Client: My target is a HEPN domain-containing protein from Aquificota: MSKGFLKTAEQLYELGKKSRGEKSEFAFRSAISRAYYGVLWYIRDFYKLRESEDLHKIVLKQIDKKHGLLVKKLFLELKYARVDADYKKKNLKDIKLIDKNTAGYYIKLANALIKYIERGL

My starting minibinder is: MSKKKKKIVKKFKKEIKKLAKEMKKANEKERRKIFLKLLDLIEESLNEGVYEELEEALEELKEAYEEQKKKEAKQ

Structure prediction before any mutation:
Amino acid sequence: MSKGFLKTAEQLYELGKKSRGEKSEFAFRSAISRAYYGVLWYIRDFYKLRESEDLHKIVLKQIDKKHGLLVKKLFLELKYARVDADYKKKNLKDIKLIDKNTAGYYIKLANALIKYIERGL
Amino acid sequence: MSKKKKKIVKKFKKEIKKLAKEMKKANEKERRKIFLKLLDLIEESLNEGVYEELEEALEELKEAYEEQKKKEAKQ
Repeated sequence: MSKGFLKTAEQLYELGKKSRGEKSEFAFRSAISRAYYGVLWYIRDFYKLRESEDLHKIVLKQIDKKHGLLVKKLFLELKYARVDADYKKKNLKDIKLIDKNTAGYYIKLANALIKYIERGL
Repeated sequence: MSKKKKKIVKKFKKEIKKLAKEMKKANEKERRKIFLKLLDLIEESLNEGVYEELEEALEELKEAYEEQKKKEAKQ
């Protein structure tokens, strides 16, 4: 179930690579968002946590309790990438369109994070 | 620790030290590439049962990563 989101993230990543312009950027943003939710649901299921409106906090507290600093840092990095991907930004700054390299990086980070959680890091 | 595991630890320590040197000179694209290699090394060390023997060396590489990340944020 949670790995369905990670599969969707990979499919959106491939779509982004085949697309151009805003369609490509939207696909890459969506890939990062699905990768984060894939991890979030995975952790909920792995620890049998209650689903609630504040699942993000509950999962973070569980990571704080059960895992080391590497897992926590990776989770937070992915969480903040999802926030950036879901909300439009001002384009004032530069720039940053979310591109292939950024989406690919966060998908790999999401997969590694799941493996480390399974191995008790 | 078995003789086979000792060889594996020695090989991984060499690679980690090489990556830490590369990280200190890395630009943003190289930093991400090296960090992905670090993630792979962590997974491999867990699979080989030698993560604990490599943890200190891996921490040195992680620290180099964070230092490069900070430098880039200030530019």

Where do they meet?

Consultant: The site is mostly helical, with target Leu74, Tyr105, Tyr116 and Leu121 among charged residues such as Lys108, Lys115 and Arg119. The binder's second helix lies along it, assisted by the third. All structures and binding effects here come from computation, not measurement.

Client: What do binder substitutions L36V and I42M do?

Consultant: The design ranks far worse than the start. Binder Leu36 originally rests against target Tyr105 and Lys108, and Ile42 against target Tyr116. The variant has no reliable pose, so its contacts cannot explain the drop.

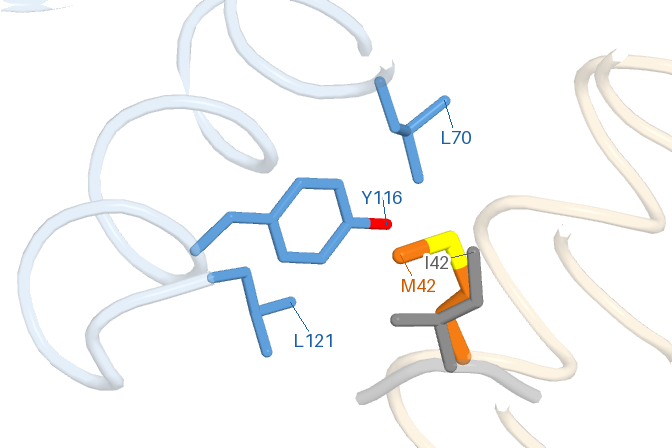
I42M near target Leu70, Tyr116 and Leu121, with the old side chain gray, the new orange and target residues blue. Throughout, dashed lines are the polar contacts of just the one model drawn; some don't hold up in repeat predictions, and the text doesn't count them.

Client: And I42Y with L46F?

Consultant: They heavily underperform in silico. Binder Leu46 normally meets target Arg119 and Leu121. Two aromatic rings may crowd this patch, but their placement is uncertain.

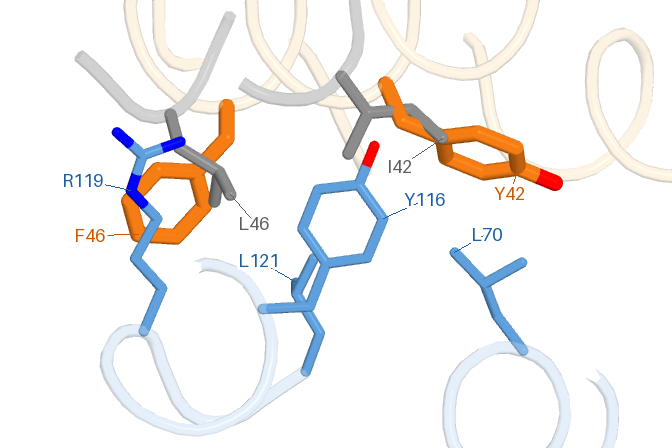
I42Y and L46F beside target Tyr116, Arg119 and Leu121.

Client: What about R32H and Y51M?

Consultant: This design ranks worse. Binder Arg32 hydrogen-bonds to target Thr102 and leans on Tyr105, whereas histidine only grazes the threonine. Binder Met51 retains tyrosine's contact with target Leu121. Histidine's shorter reach may contribute.

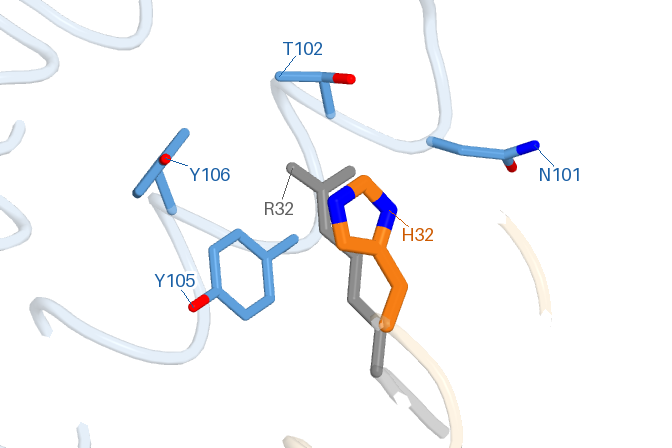
R32H near target Thr102, Tyr105 and Tyr106.

Client: L39P with N47R?

Consultant: The pair is computed to be strongly unfavorable. Binder Leu39 sits against target Leu74, Ala112 and Tyr116, while binder Asn47 hydrogen-bonds to target Arg119. No dependable arrangement emerges for their replacements; proline plausibly disrupts the helix.

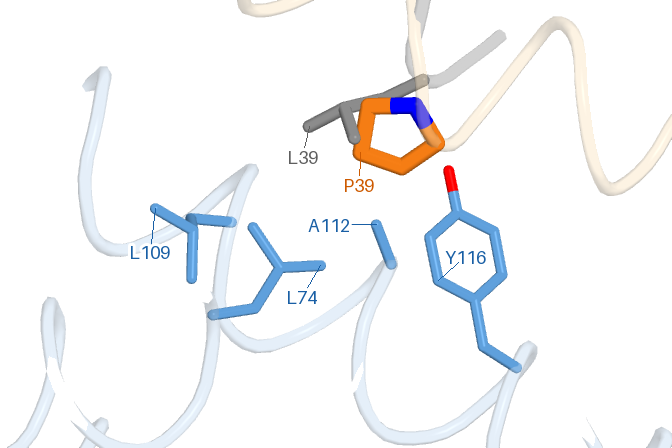
L39P overlaid on the earlier pose, with target Leu74, Ala112 and Tyr116.

Client: How about L39W and N47G?

Consultant: They rank far worse, so the start remains the running best. With no trustworthy pose, I can only infer that tryptophan overfills leucine's space or glycine loosens the helix.

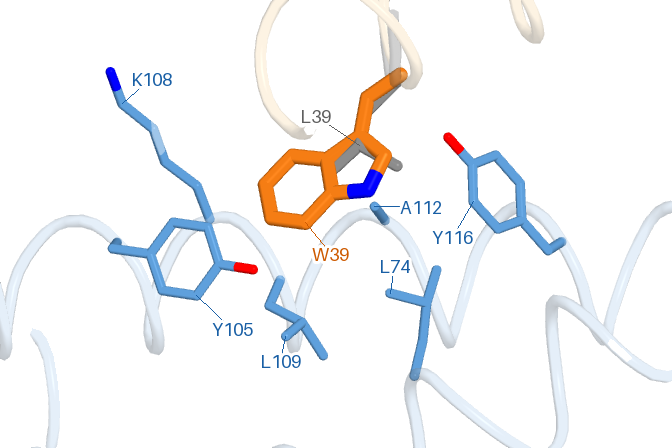
L39W among target Leu74, Leu109, Ala112 and Tyr116.

Client: What happens with L36M and K69M?

Consultant: The design underperforms badly in silico. Binder Met36 keeps leucine's partners, target Tyr105 and Lys108, while binder Met69 gives up a faint contact with target Glu77. Binder Glu43 also stops packing against target Lys115, but these modest changes hardly explain the drop.

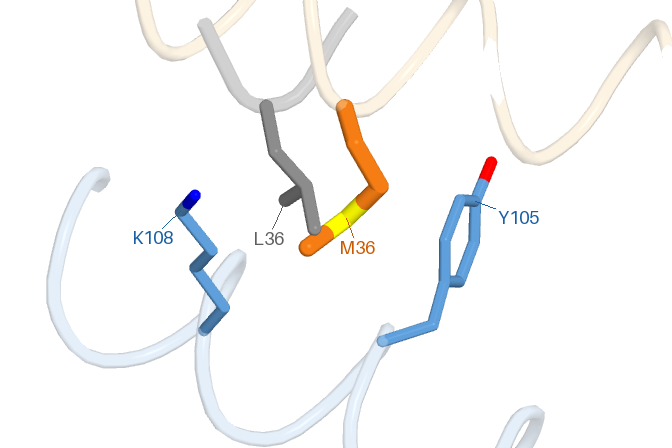
L36M beside target Tyr105 and Lys108.

Client: And R32M with I42V?

Consultant: This ranks far better and becomes the running best. Binder Met32 loses arginine's hydrogen bond to target Thr102 but stays against Tyr105; binder Val42 still meets target Tyr116. Binder Phe35 and Leu39 now reach target Leu109. Nonpolar packing may settle more comfortably, though neither substitution can take sole credit.

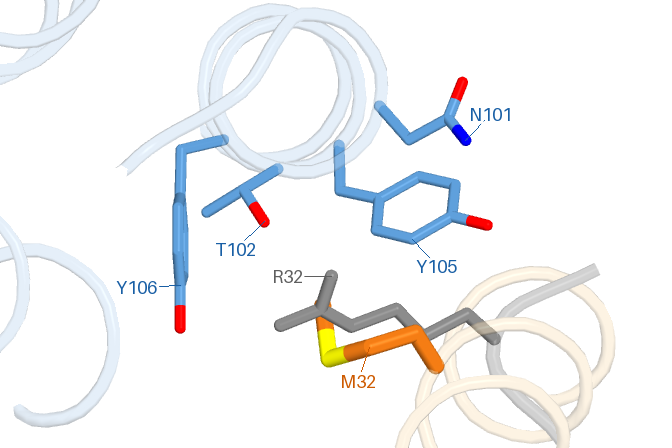
R32M near target Thr102, Tyr105 and Tyr106.

Client: On that background, E55D and A73G?

Consultant: They are computed to be very unfavorable. Binder Glu55 brushes target Gly68 and Leu69; aspartate holds no lasting contact, nor does either residue at binder position 73. The binder shifts, and its Phe35 and Leu39 leave target Leu74. Both replacements may weaken the third helix.

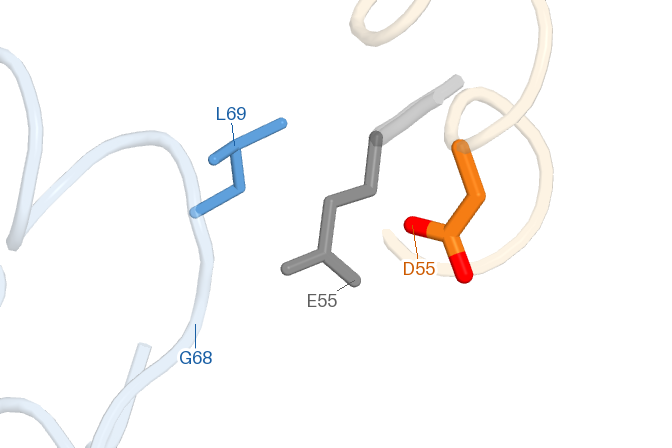
E55D near target Gly68 and Leu69.

Client: What about N47D with E63N?

Consultant: The design ranks about the same and is not kept. Binder Asp47 turns a glancing contact with target Arg119 into a salt bridge, while binder Asn63 forfeits glutamate's bridge to target Lys73. The effects may cancel.

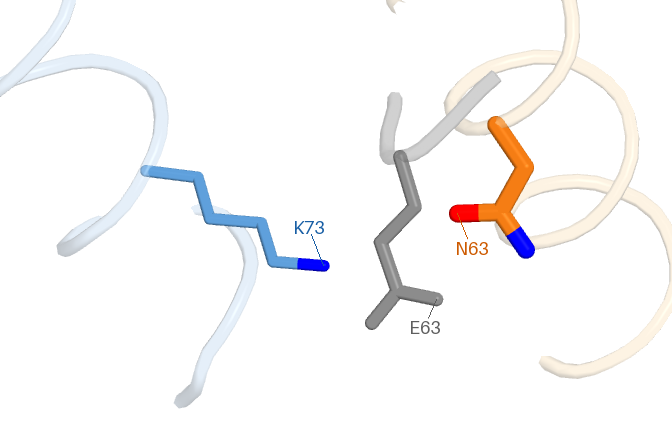
E63N beside target Lys73.

Client: D40L and E52K?

Consultant: Together they rank far worse, with no credible pose. Neither original residue touches the target consistently, so contacts offer no explanation. Making the binder more positive might disfavor this lysine-rich site.

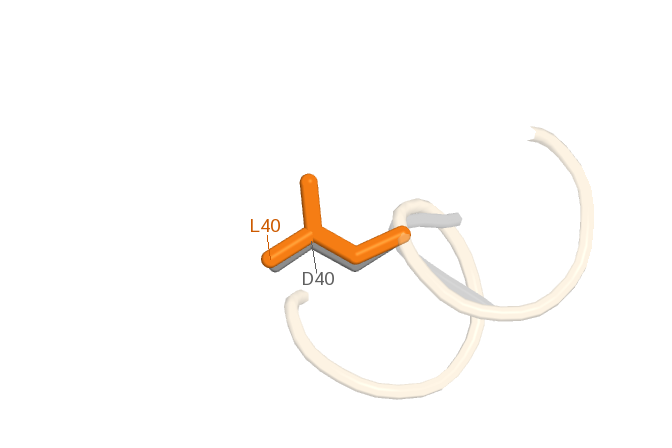
D40L overlaid on the earlier pose, with no target residue close enough to draw.

Client: How do E28Q and E59A fare?

Consultant: They markedly underperform in silico. Binder Gln28 loses glutamate's salt bridge to target Lys96. Binder Glu59 spans target Leu69 and Leu70, but alanine reaches only the former. Lost charge pairing and lost coverage could both matter.

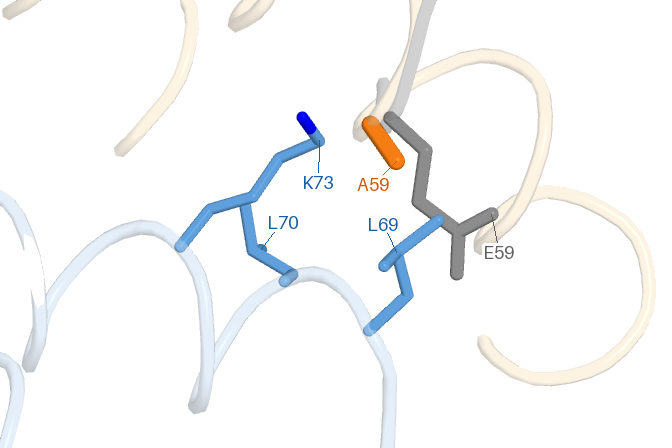
E59A near target Leu69, Leu70 and Lys73.

Client: What about L36Y and K62M?

Consultant: This design outperforms the running best in silico and replaces it. Binder Tyr36 covers target Tyr105 and Lys108, where leucine in this background meets only Tyr105. Binder Met62 surrenders lysine's salt bridge to target Glu77 but keeps target Leu70, Lys73 and Leu74. A broader ring and an uncharged chain beside leucines plausibly fit better, though their contributions are not separated.

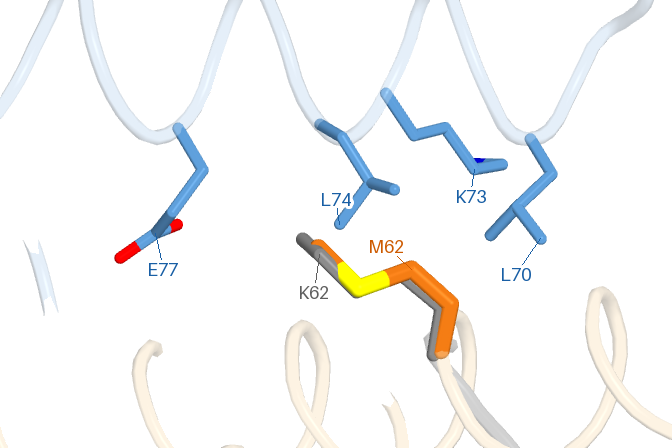
K62M among target Leu70, Lys73, Leu74 and Glu77.

Client: From there, V42Y and K69R?

Consultant: The result ranks far worse. Binder Val42 contacts target Tyr116, and binder Lys69 pairs with target Glu77; the variant cannot be placed reliably. Both designs containing Tyr42 fall sharply, suggesting limited room, although each carries another substitution.

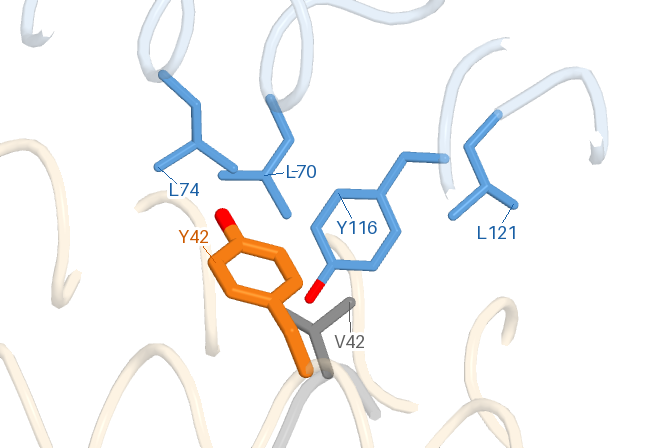
V42Y near target Leu70, Leu74 and Tyr116.

Client: And L39M with E63P?

Consultant: That is computed to be highly unfavorable. Binder Leu39 nestles against target Leu74, Lys108 and Leu109, whereas methionine merely skims the surface in a shifted pose. Binder Pro63 loses light contacts with target Leu69 and Lys73 and may distort its helix.

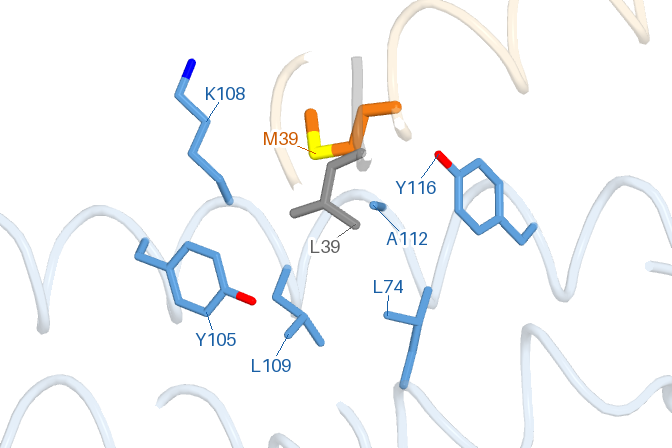
L39M among target Leu74, Lys108 and Leu109.

Client: D40Q with Y51Q?

Consultant: The pair underperforms in silico. Binder Asp40 by now forms a salt bridge with target Lys108, which glutamine scarcely contacts. Binder Gln51 keeps target Leu121 and hydrogen-bonds to Arg119, but loses tyrosine's contact with target Leu70. The new bond may not repay that nonpolar coverage.

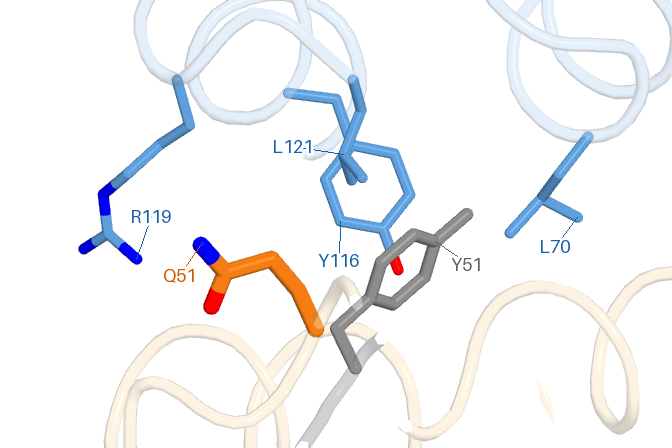
Y51Q near target Leu70, Arg119 and Leu121.

Client: What do V42I and L46M do?

Consultant: They are computed to be roughly neutral and are not carried forward. Binder Ile42 keeps target Tyr116 and adds Leu70; binder Met46 preserves leucine's contacts with target Tyr116, Arg119 and Leu121. This patch appears to tolerate conservative nonpolar exchanges.

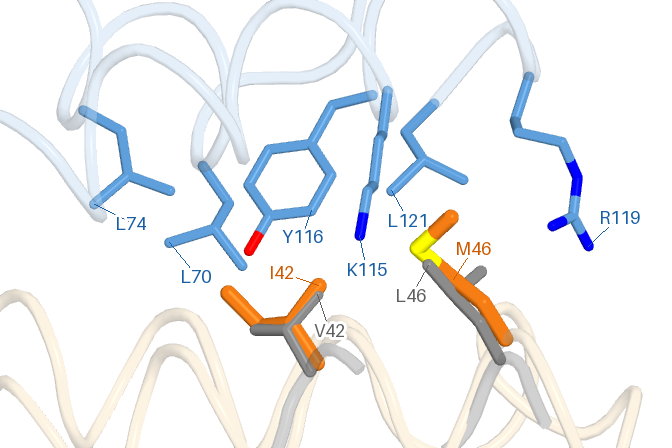
V42I and L46M beside target Leu70, Tyr116, Arg119 and Leu121.

Client: And D40L with E63N?

Consultant: The ranking is essentially unchanged, so the running best stands. Binder Leu40 loses the bridge to target Lys108, while binder Asn63 turns a marginal contact with target Lys73 into a hydrogen bond. The bridge seems dispensable, casting suspicion on E52K and Y51Q earlier, without proving either responsible.

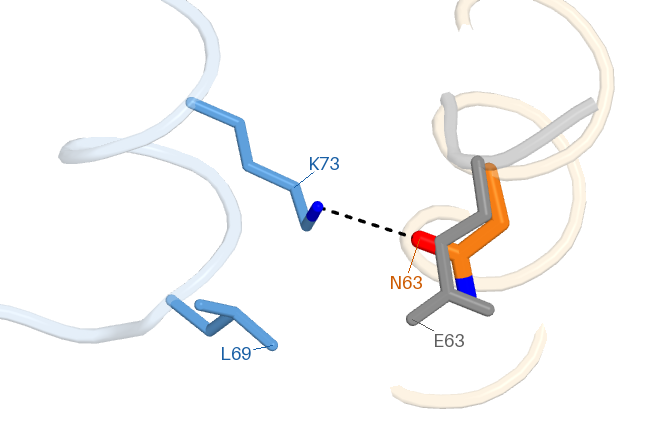
E63N near target Leu69 and Lys73.

Client: Which design is best overall?

Consultant: The one carrying R32M, L36Y, I42V and K62M ranks far better than the start, with a confidently predicted interface: MSKKKKKIVKKFKKEIKKLAKEMKKANEKERMKIFYKLLDLVEESLNEGVYEELEEALEELMEAYEEQKKKEAKQ

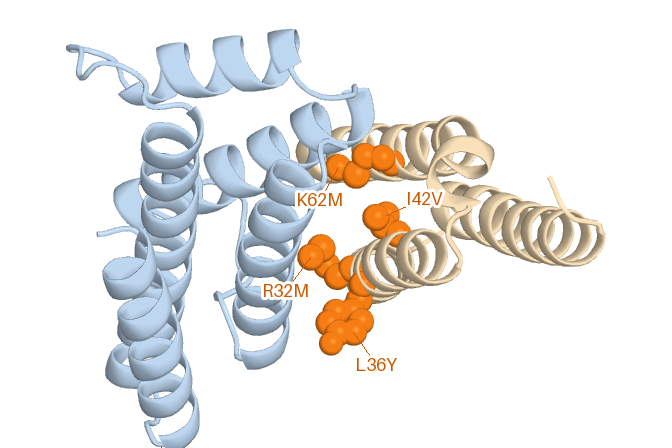
The final complex, with the target pale blue, the binder pale orange and substituted side chains as orange spheres.

Client: What does this target want from a binder?

Consultant: The predictions favor a nonpolar stripe along the binder's second helix: Met32 and Tyr36 against target Tyr105, Phe35 and Leu39 against target Leu74 and Leu109, and modest side chains against target Tyr116, namely valine or isoleucine at 42 and leucine or methionine at 46. From the third helix, they favor Tyr51, Glu59 and Met62 covering target Leu70.

Around that core, binder Glu43, Glu66 and Lys69 complement target Lys115, Lys73 and Glu77, respectively, though an extra salt bridge need not improve predicted binding. The predictions discourage tyrosine at 42, replacing Leu39 or Tyr51, and putting proline or glycine into these helices. Since the substitutions come in pairs, each single-position preference remains an inference.